# A nanobody against a Vibrionaceae glutaredoxin

The starting design is a nanobody that meets its target, a Vibrionaceae glutaredoxin, with all three CDR loops and part of its framework. All structures and binding outcomes here are computed, not measured.

Target: MKRITLYMGPRCPHCEAAKAYLDKKGLRYRVVDTATPKGKKLLAATGSRGVPVICIGDTTLRGFSPKAVEKALKGE

Starting nanobody: QVQLQESGGGSVQAGGSLKLSCAASGRTFSEYVMGWFRQAPGQDREFVATILTDGSTFYADSVKGRFTISRDNAKNTGYLQMNSLKPEDTAVYYCAANPAGGDGGYDYEIYWGQGTQVTVSS

The predicted pose of the binder on its target:
């Protein structure tokens, strides 16, 4: 079972789409709020300066695409 | 940079319909994810709907089945069709857009319209 982490900021249309997609698929995931100092540091550690970022196991996806998420989930 | 302007707000009775428009200028709209948020007095701005560059749509649970987000990239315009309106839908509706490229640049390049009032009376 792959861990899923969603890095998102407040009032971000792309982030809300990612969240809604994960919820619709019934996937469990953790949210990192990048509006906090800790969340910003965690986002920087992924190598990205923008949101959304979705980590699925060892794969880091910059931005949200249903196809990219499906590929990352199937890669195991 | 993109500038966004909402239109189509107004007053309607419960059960009625309204269609909001979000006109974009300044850059090619097709490169942006677009969404609608709303804010009622005394509450935080809440997510309503998002449409991706590939046309995929996502909705808040409170509006599923009643609202439809769409876009016309040739006209640089996004839309929100609101049906079966309830008094609880009364809010200022904001159009928002951000780049689809995955790297949002510095500090989330999110662009906002100025808002359009929707009032639903019982």
């Amino acid at each position: 079972m792959k861990r899923i982490t969603l890095y998102m900021g407040p009032r971000c249309p792309h982030c809300e789409a990612a969240k809604a997609y994960l919820d619709k698929k019934g996937l469990r995931y953790r949210v990192v709020d990048t509006a906090t100092p800790k969340g910003k540091k965690l986002l920087a550690a992924t190598g990205s300066r923008g949101v959304p970022v979705i980590c699925i196991g060892d794969t880091t996806l910059r931005g949200f695409s249903p196809k990219a998420v499906e590929k990352a989930l199937k890669g195991e | 940079q993109v500038q966004l302007q909402e239109s189509g707000g107004g007053s309607v009775q419960a059960g009625g319909s309204l269609k909001l428009s979000c006109a974009a200028s300044g850059r090619t709209f097709s490169e942006y994810v677009m969404g609608w948020f709303r804010q009622a007095p005394g509450q935080d701005r809440e997510f309503v709907a998002t449409i991706l560059t590939d046309g995929s749509t996502f909705y808040a649970d409170s509006v599923k089945g009643r609202f439809t987000i769409s876009r016309d990239n040739a006209k640089n315009t996004g839309y929100l069709q609101m049906n079966s309106l309830k008094p609880e839908d009364t809010a200022v509706y904001y159009c928002a857009a951000n780049p689809a490229g995955g790297d949002g640049g510095y500090d989330y390049e999110i662009y906002w319209g100025q808002g359009t009032q929707v009032t639903v009376s019982s």

Numbering runs sequentially along each chain, not by an antibody scheme. Target Pro13 sits among binder Val33, Phe37, Thr50, Ala96 and Ile110. CDR2 covers target Ala17, Ala20, Tyr21 and Phe64, while CDR3 reaches target Lys40, Arg49 and Val51. Each variant is built on and compared with the reference, the best design so far.

## CDR3 near target Arg49

Tyr106Val shortens a binder residue that lies against target Arg49. The prediction is essentially unchanged, and the reference stays. Valine only grazes Arg49, suggesting that the ring contributes little.

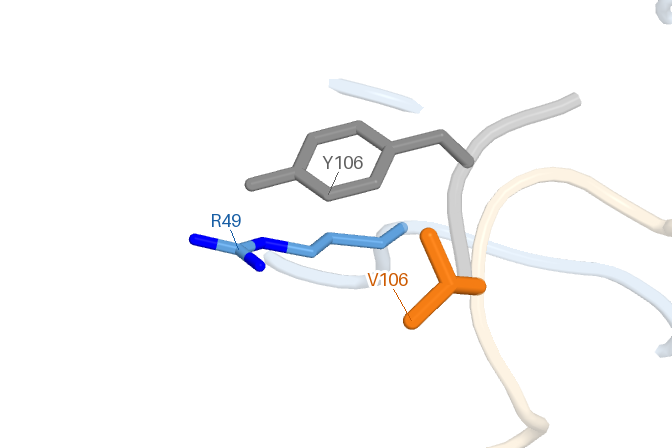
Tyr106Val beside target Arg49, with the old side chain gray, the new orange and target residues blue. Here and below, any dashes link polar atoms that lie close in one sampled model; the text counts only contacts that most of the models share.

Tyr106Val is next paired with Asp107Ser, replacing an aspartate that forms a salt bridge with target Lys40. The pair comes out ahead in the prediction and becomes the reference. Val106 now contacts target His14, Val51 and Pro52, with a main-chain hydrogen bond to Val51, while binder Asn98 loses its bond to the His14 backbone. Since valine alone is neutral, giving up the salt bridge may free the loop to settle differently.

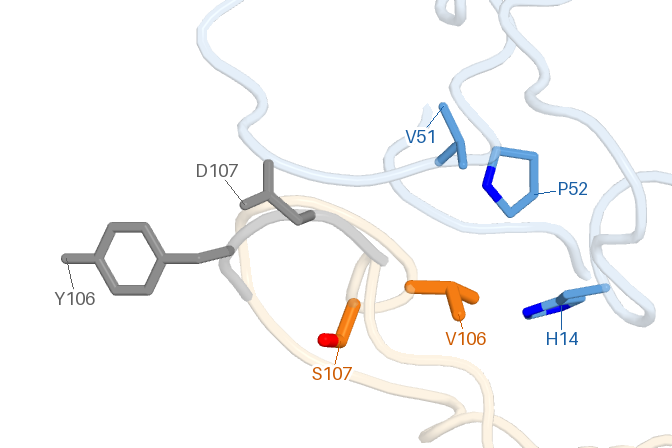
Tyr106Val and Asp107Ser near target His14, Val51 and Pro52, the old binder overlaid on the new pose.

## CDR1 and CDR2 against the helix

Val33Gln alters a CDR1 residue resting on target Pro13 and His14. The variant is a far poorer predicted binder. It cannot be placed reliably, but a longer, polar side chain plausibly fits this snug spot badly.

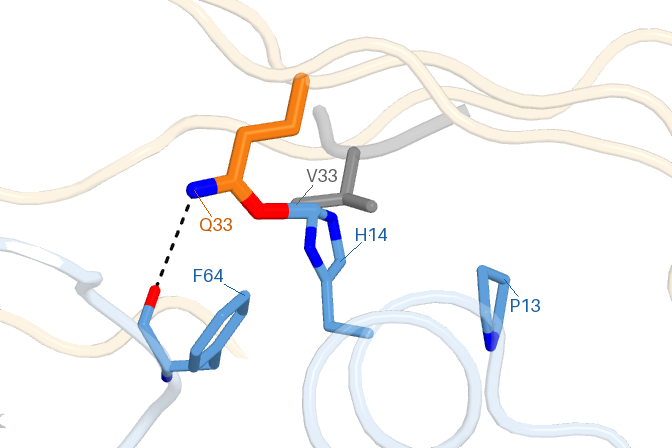
Val33Gln with target Pro13, His14 and Phe64.

Met34Phe comes with Phe58Val; the methionine only brushes target Pro13, whereas Phe58 spans target Ala17, Ala20, Tyr21 and Phe64. The modelled interaction gets much weaker. Phe34 makes no lasting contact, Val58 scarcely reaches Ala17, and binder Lys64 approaches the like charge of target Lys24. Lost aromatic packing is a likely cause, though the replacements are not separated.

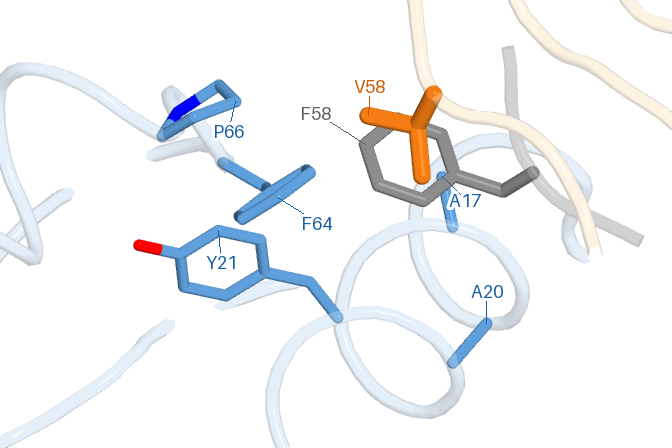
Phe58Val with target Ala17, Ala20, Tyr21 and Phe64.

## The middle of CDR3

Pro99Tyr and Gly102Pro change binder residues with no consistent target contact. Together they outperform the reference in silico and are carried forward. Neither new residue engages the target, but binder Val106 gains target Gly50 and Arg62, and binder Ser107 bonds backbone to backbone with target Val51. Relocating a proline probably reshapes the loop.

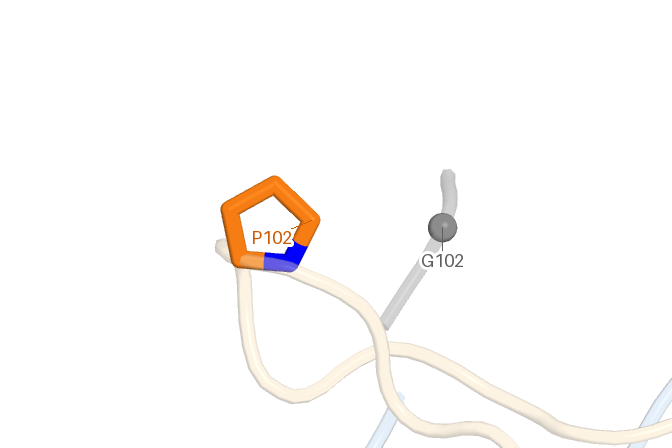
Gly102Pro, the old binder overlaid on the new pose.

## Polar contacts of CDR2 and CDR3

Thr50Val and Asn in place of Ser107 (Ser107Asn) alter binder residues that hydrogen-bond to the target backbone at Pro13 and Val51, respectively. The combination is computed to be unfavorable. Val50 still lies against target Pro13 and Ala17 but has no hydroxyl to offer, Asn107 disengages, and binder Val106 loses target Gly50 and Arg62. Either missing bond could matter.

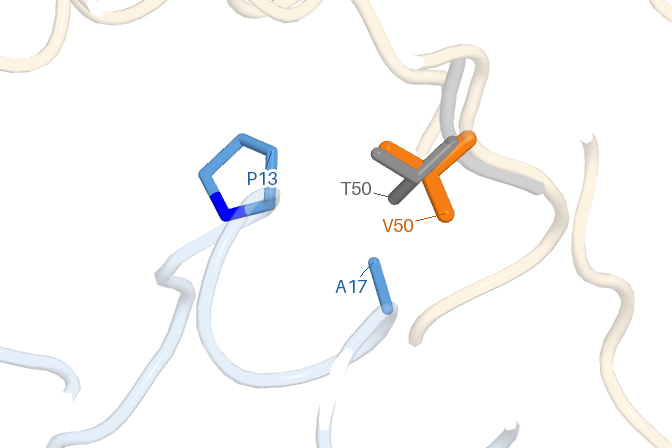
Thr50Val with target Pro13 and Ala17.

Asp54Gly removes a side chain at the fringe of target Pro66, while Val106Tyr enlarges one against target Gly50, Val51 and Arg62. This variant comes out behind in the prediction. Tyr106 keeps those partners and adds a hydrogen bond to the target Arg49 backbone, so the contacts do not explain the result.

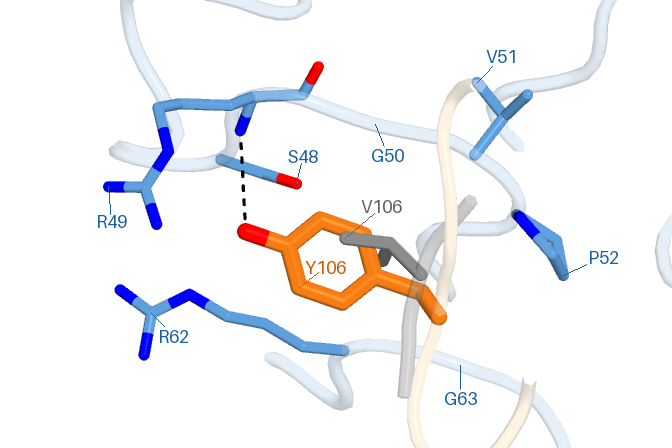
Val106Tyr with target Arg49, Gly50, Val51 and Arg62.

Asn98Trp is combined with Tyr108Asp. In the current reference, Asn98 again bonds to the target His14 backbone, and Tyr108 skims target Arg49 and Gly50. Predicted binding is far poorer. No dependable pose emerges; the bulky indole or the new charge could be responsible.

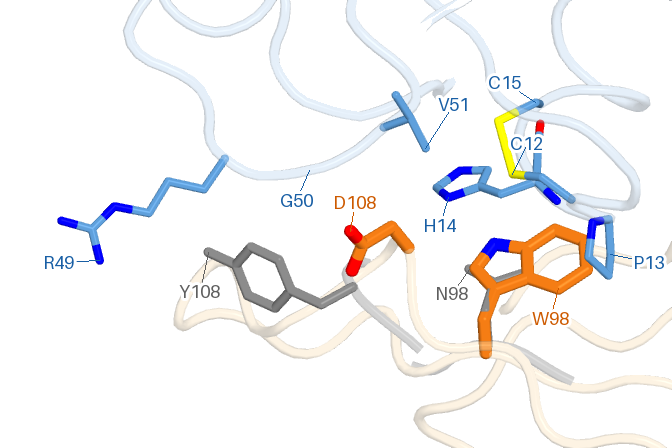
Asn98Trp and Tyr108Asp overlaid on the earlier pose, near target Pro13, His14, Arg49 and Gly50.

## The pocket around target Pro13

Ala96Ser adds a hydroxyl to the binder methyl group that meets target Pro13. It underperforms badly in silico. Serine hardly contacts the proline, although binder Asn98 now does, suggesting that position 96 needs a nonpolar surface.

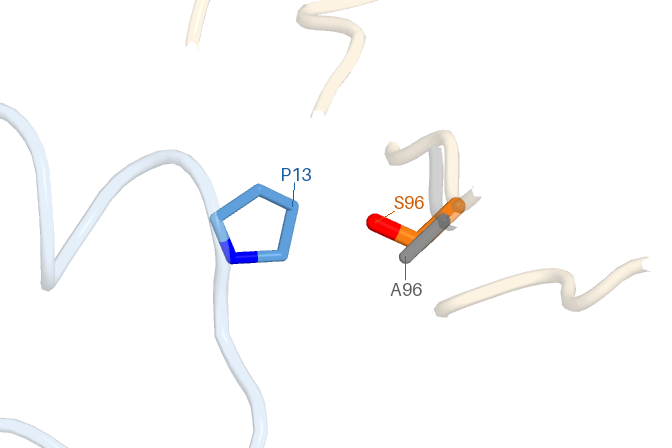
Ala96Ser with target Pro13.

Ala96Met puts a long nonpolar chain at the same contact. The modelled interaction becomes much weaker. Methionine reaches target Arg11 and Pro13, but binder Ile110 loses the proline. The pocket apparently needs position 96 to be small as well as nonpolar.

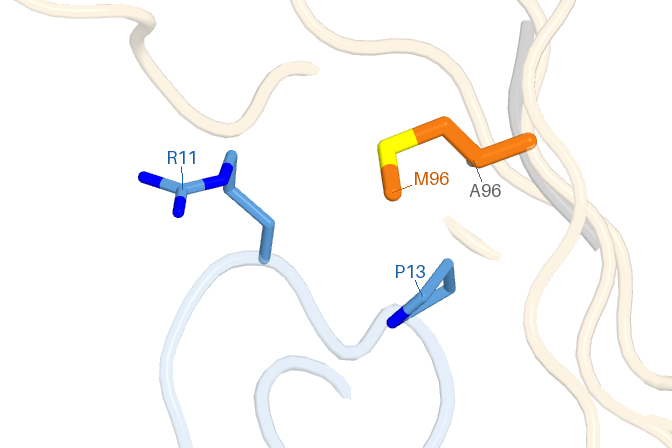
Ala96Met with target Arg11 and Pro13.

## CDR2 and the surface around target Phe64

Leu52His changes a residue lying on target Phe64, and Gly104Asp changes one loosely adjoining target His14, Arg62, Gly63 and Phe64. The pair falls far behind in the prediction. Yet His52 hydrogen-bonds to His14 and the Phe64 backbone, and Asp104 forms a salt bridge with Arg62. These gains may not repay the cost of burying polar groups or losing glycine's flexibility.

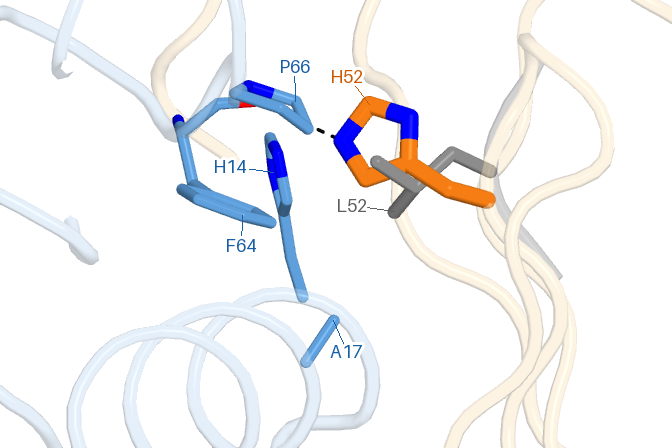
Leu52His with target His14, Ala17, Phe64 and Pro66.

Tyr59Arg replaces a binder residue in marginal contact with target Ala20. Computed binding is about level, so the reference stands. Arginine is equally peripheral, which probably explains the tolerance.

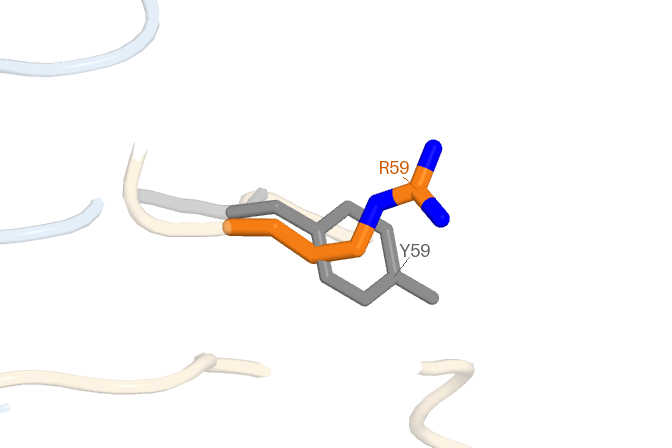
Tyr59Arg in the binder's CDR2.

Phe58Leu removes the ring covering target Ala17, Ala20, Tyr21 and Phe64, and Tyr108Asn the ring skimming target Arg49 and Gly50. The result is a much poorer predicted binder. Leucine keeps the same partners, Asn108 only brushes Arg49, and binder Thr50 loses its packing against target Pro13. Leucine may fill the patch less well, but either lost ring could matter.

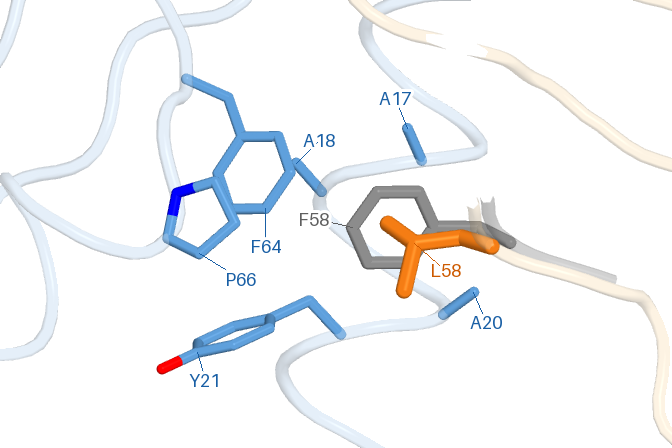
Phe58Leu with target Ala17, Ala20, Tyr21 and Phe64.

Phe58Leu is then paired with Gly104Leu, at the glycine near target His14 and Phe64. This is computed to be strongly unfavorable. With no trustworthy pose, crowding at binder position 104 and loss of the ring remain only possibilities.

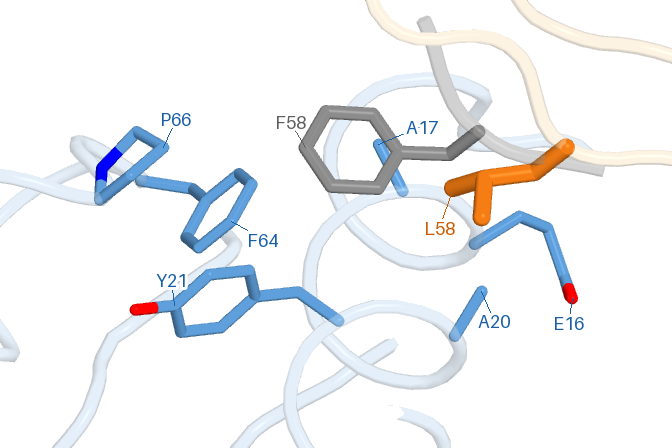
Phe58Leu with target Glu16, Ala17, Ala20, Tyr21 and Phe64.

## The base of CDR3

Asn98Met replaces the binder amide that bonds to the target His14 backbone. The modelled interaction gets stronger, and this becomes the reference. Methionine lies against target Cys12 and Pro13, where a flexible nonpolar chain seems worth more than the hydrogen bond.

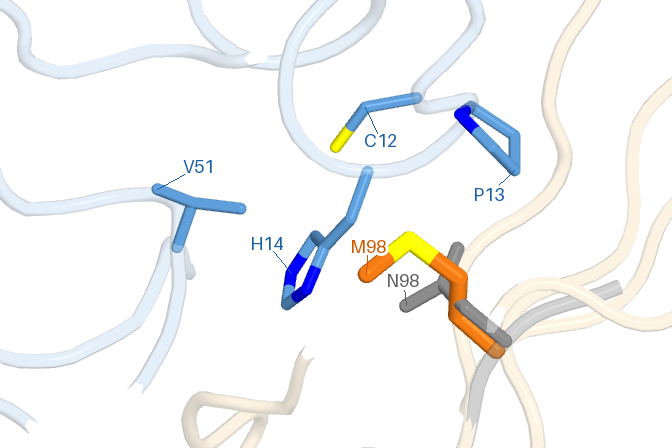
Asn98Met with target Cys12, Pro13, His14 and Val51.

## Nonpolar contacts across the loops

Val33Gln and Phe58Val together alter the binder's cover over target Pro13 and His14 and over the patch around target Ala17. The variant underperforms heavily in silico. Its placement is uncertain, but the outcome agrees with the earlier variants carrying either replacement.

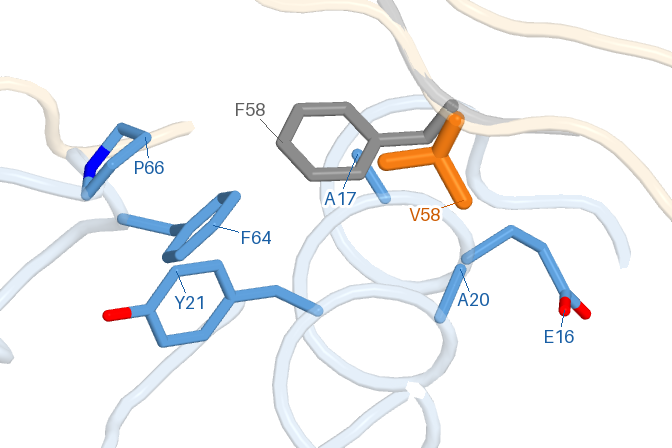
Phe58Val overlaid on the earlier pose, with target Ala17, Ala20, Tyr21 and Phe64.

Gly35Ala adds a methyl just within reach of target Pro13, while Tyr108Gly removes a ring now resting on target Arg49 and Gly50. The pair comes out far behind in the prediction. Gly108 disengages, and Ala35 meets Pro13 while binder Val33 and Thr50 lose their hold on it. The methyl may wedge the proline out, though the missing tyrosine could also contribute.

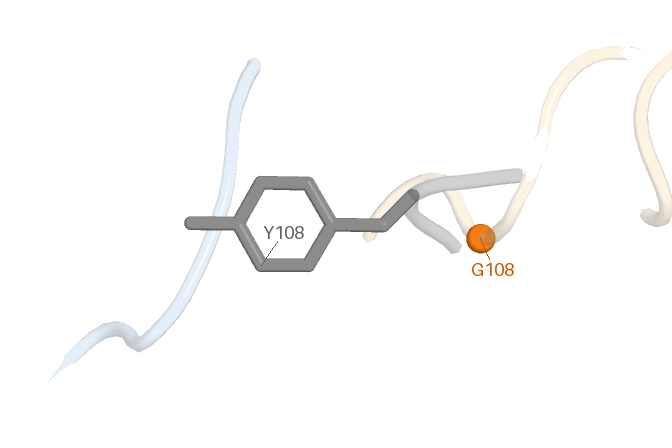
Tyr108Gly, the old binder overlaid on the new pose.

Leu52Asn makes a contact with target Phe64 and Pro66 polar, and Val106Thr does likewise at target Gly50, Val51 and Arg62. The modelled interaction is far weaker. Threonine retains valine's partners, but Asn52 only grazes target His14 and Phe64. That points tentatively to lost leucine packing.

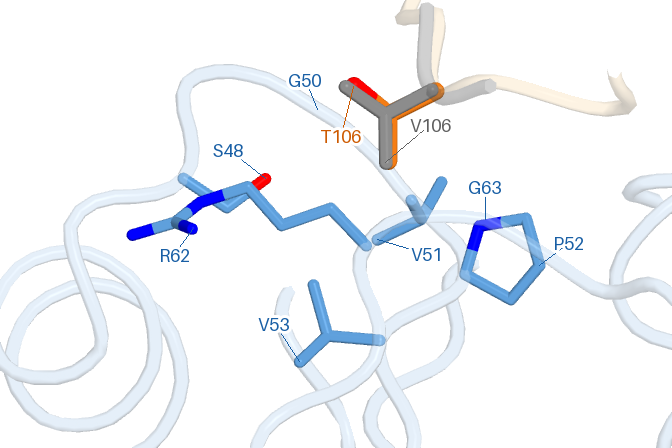
Val106Thr with target Gly50, Val51 and Arg62.

## The whole interface

The best design carries Asn98Met, Pro99Tyr, Gly102Pro, Tyr106Val and Asp107Ser, all in CDR3. It is a far better predicted binder than the start, with a confidently modelled interface.

Final nanobody: QVQLQESGGGSVQAGGSLKLSCAASGRTFSEYVMGWFRQAPGQDREFVATILTDGSTFYADSVKGRFTISRDNAKNTGYLQMNSLKPEDTAVYYCAAMYAGPDGGVSYEIYWGQGTQVTVSS

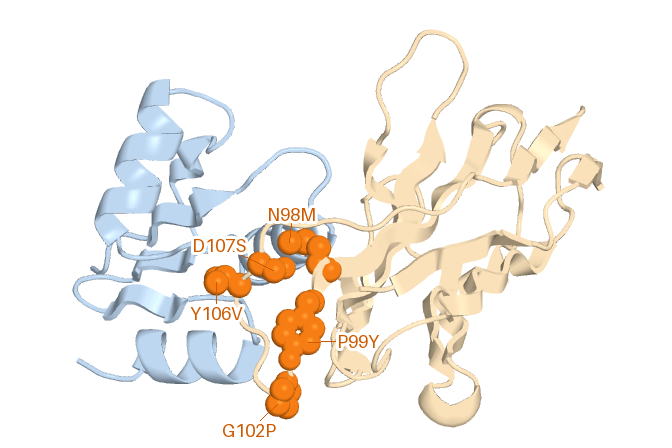
The final complex, target pale blue and binder pale orange, with side chains that differ from the start as orange spheres.

The predictions favor a close, mostly nonpolar pocket around target Cys12 and Pro13, built from binder Val33, Phe37, Met98 and Ile110, with Thr50 supplying a hydrogen bond. Alanine suits binder position 96, and position 35 is probably best left as glycine. Beside the pocket, they favor keeping the binder's aromatic Phe58 and aliphatic Leu52 against target Phe64.

In CDR3, loop shape seems to count most. Binder Gly104 and Ser107 bond to the target backbone at Phe64 and Val51, the binder's Gly105 backbone bonds to target His14, and its compact Val106 and aromatic Tyr108 cover target Gly50. The predictions argue against crowding the pocket, making nonpolar contacts polar or trimming the ring at binder position 58, and an extra salt bridge or hydrogen bond is no guarantee of improvement.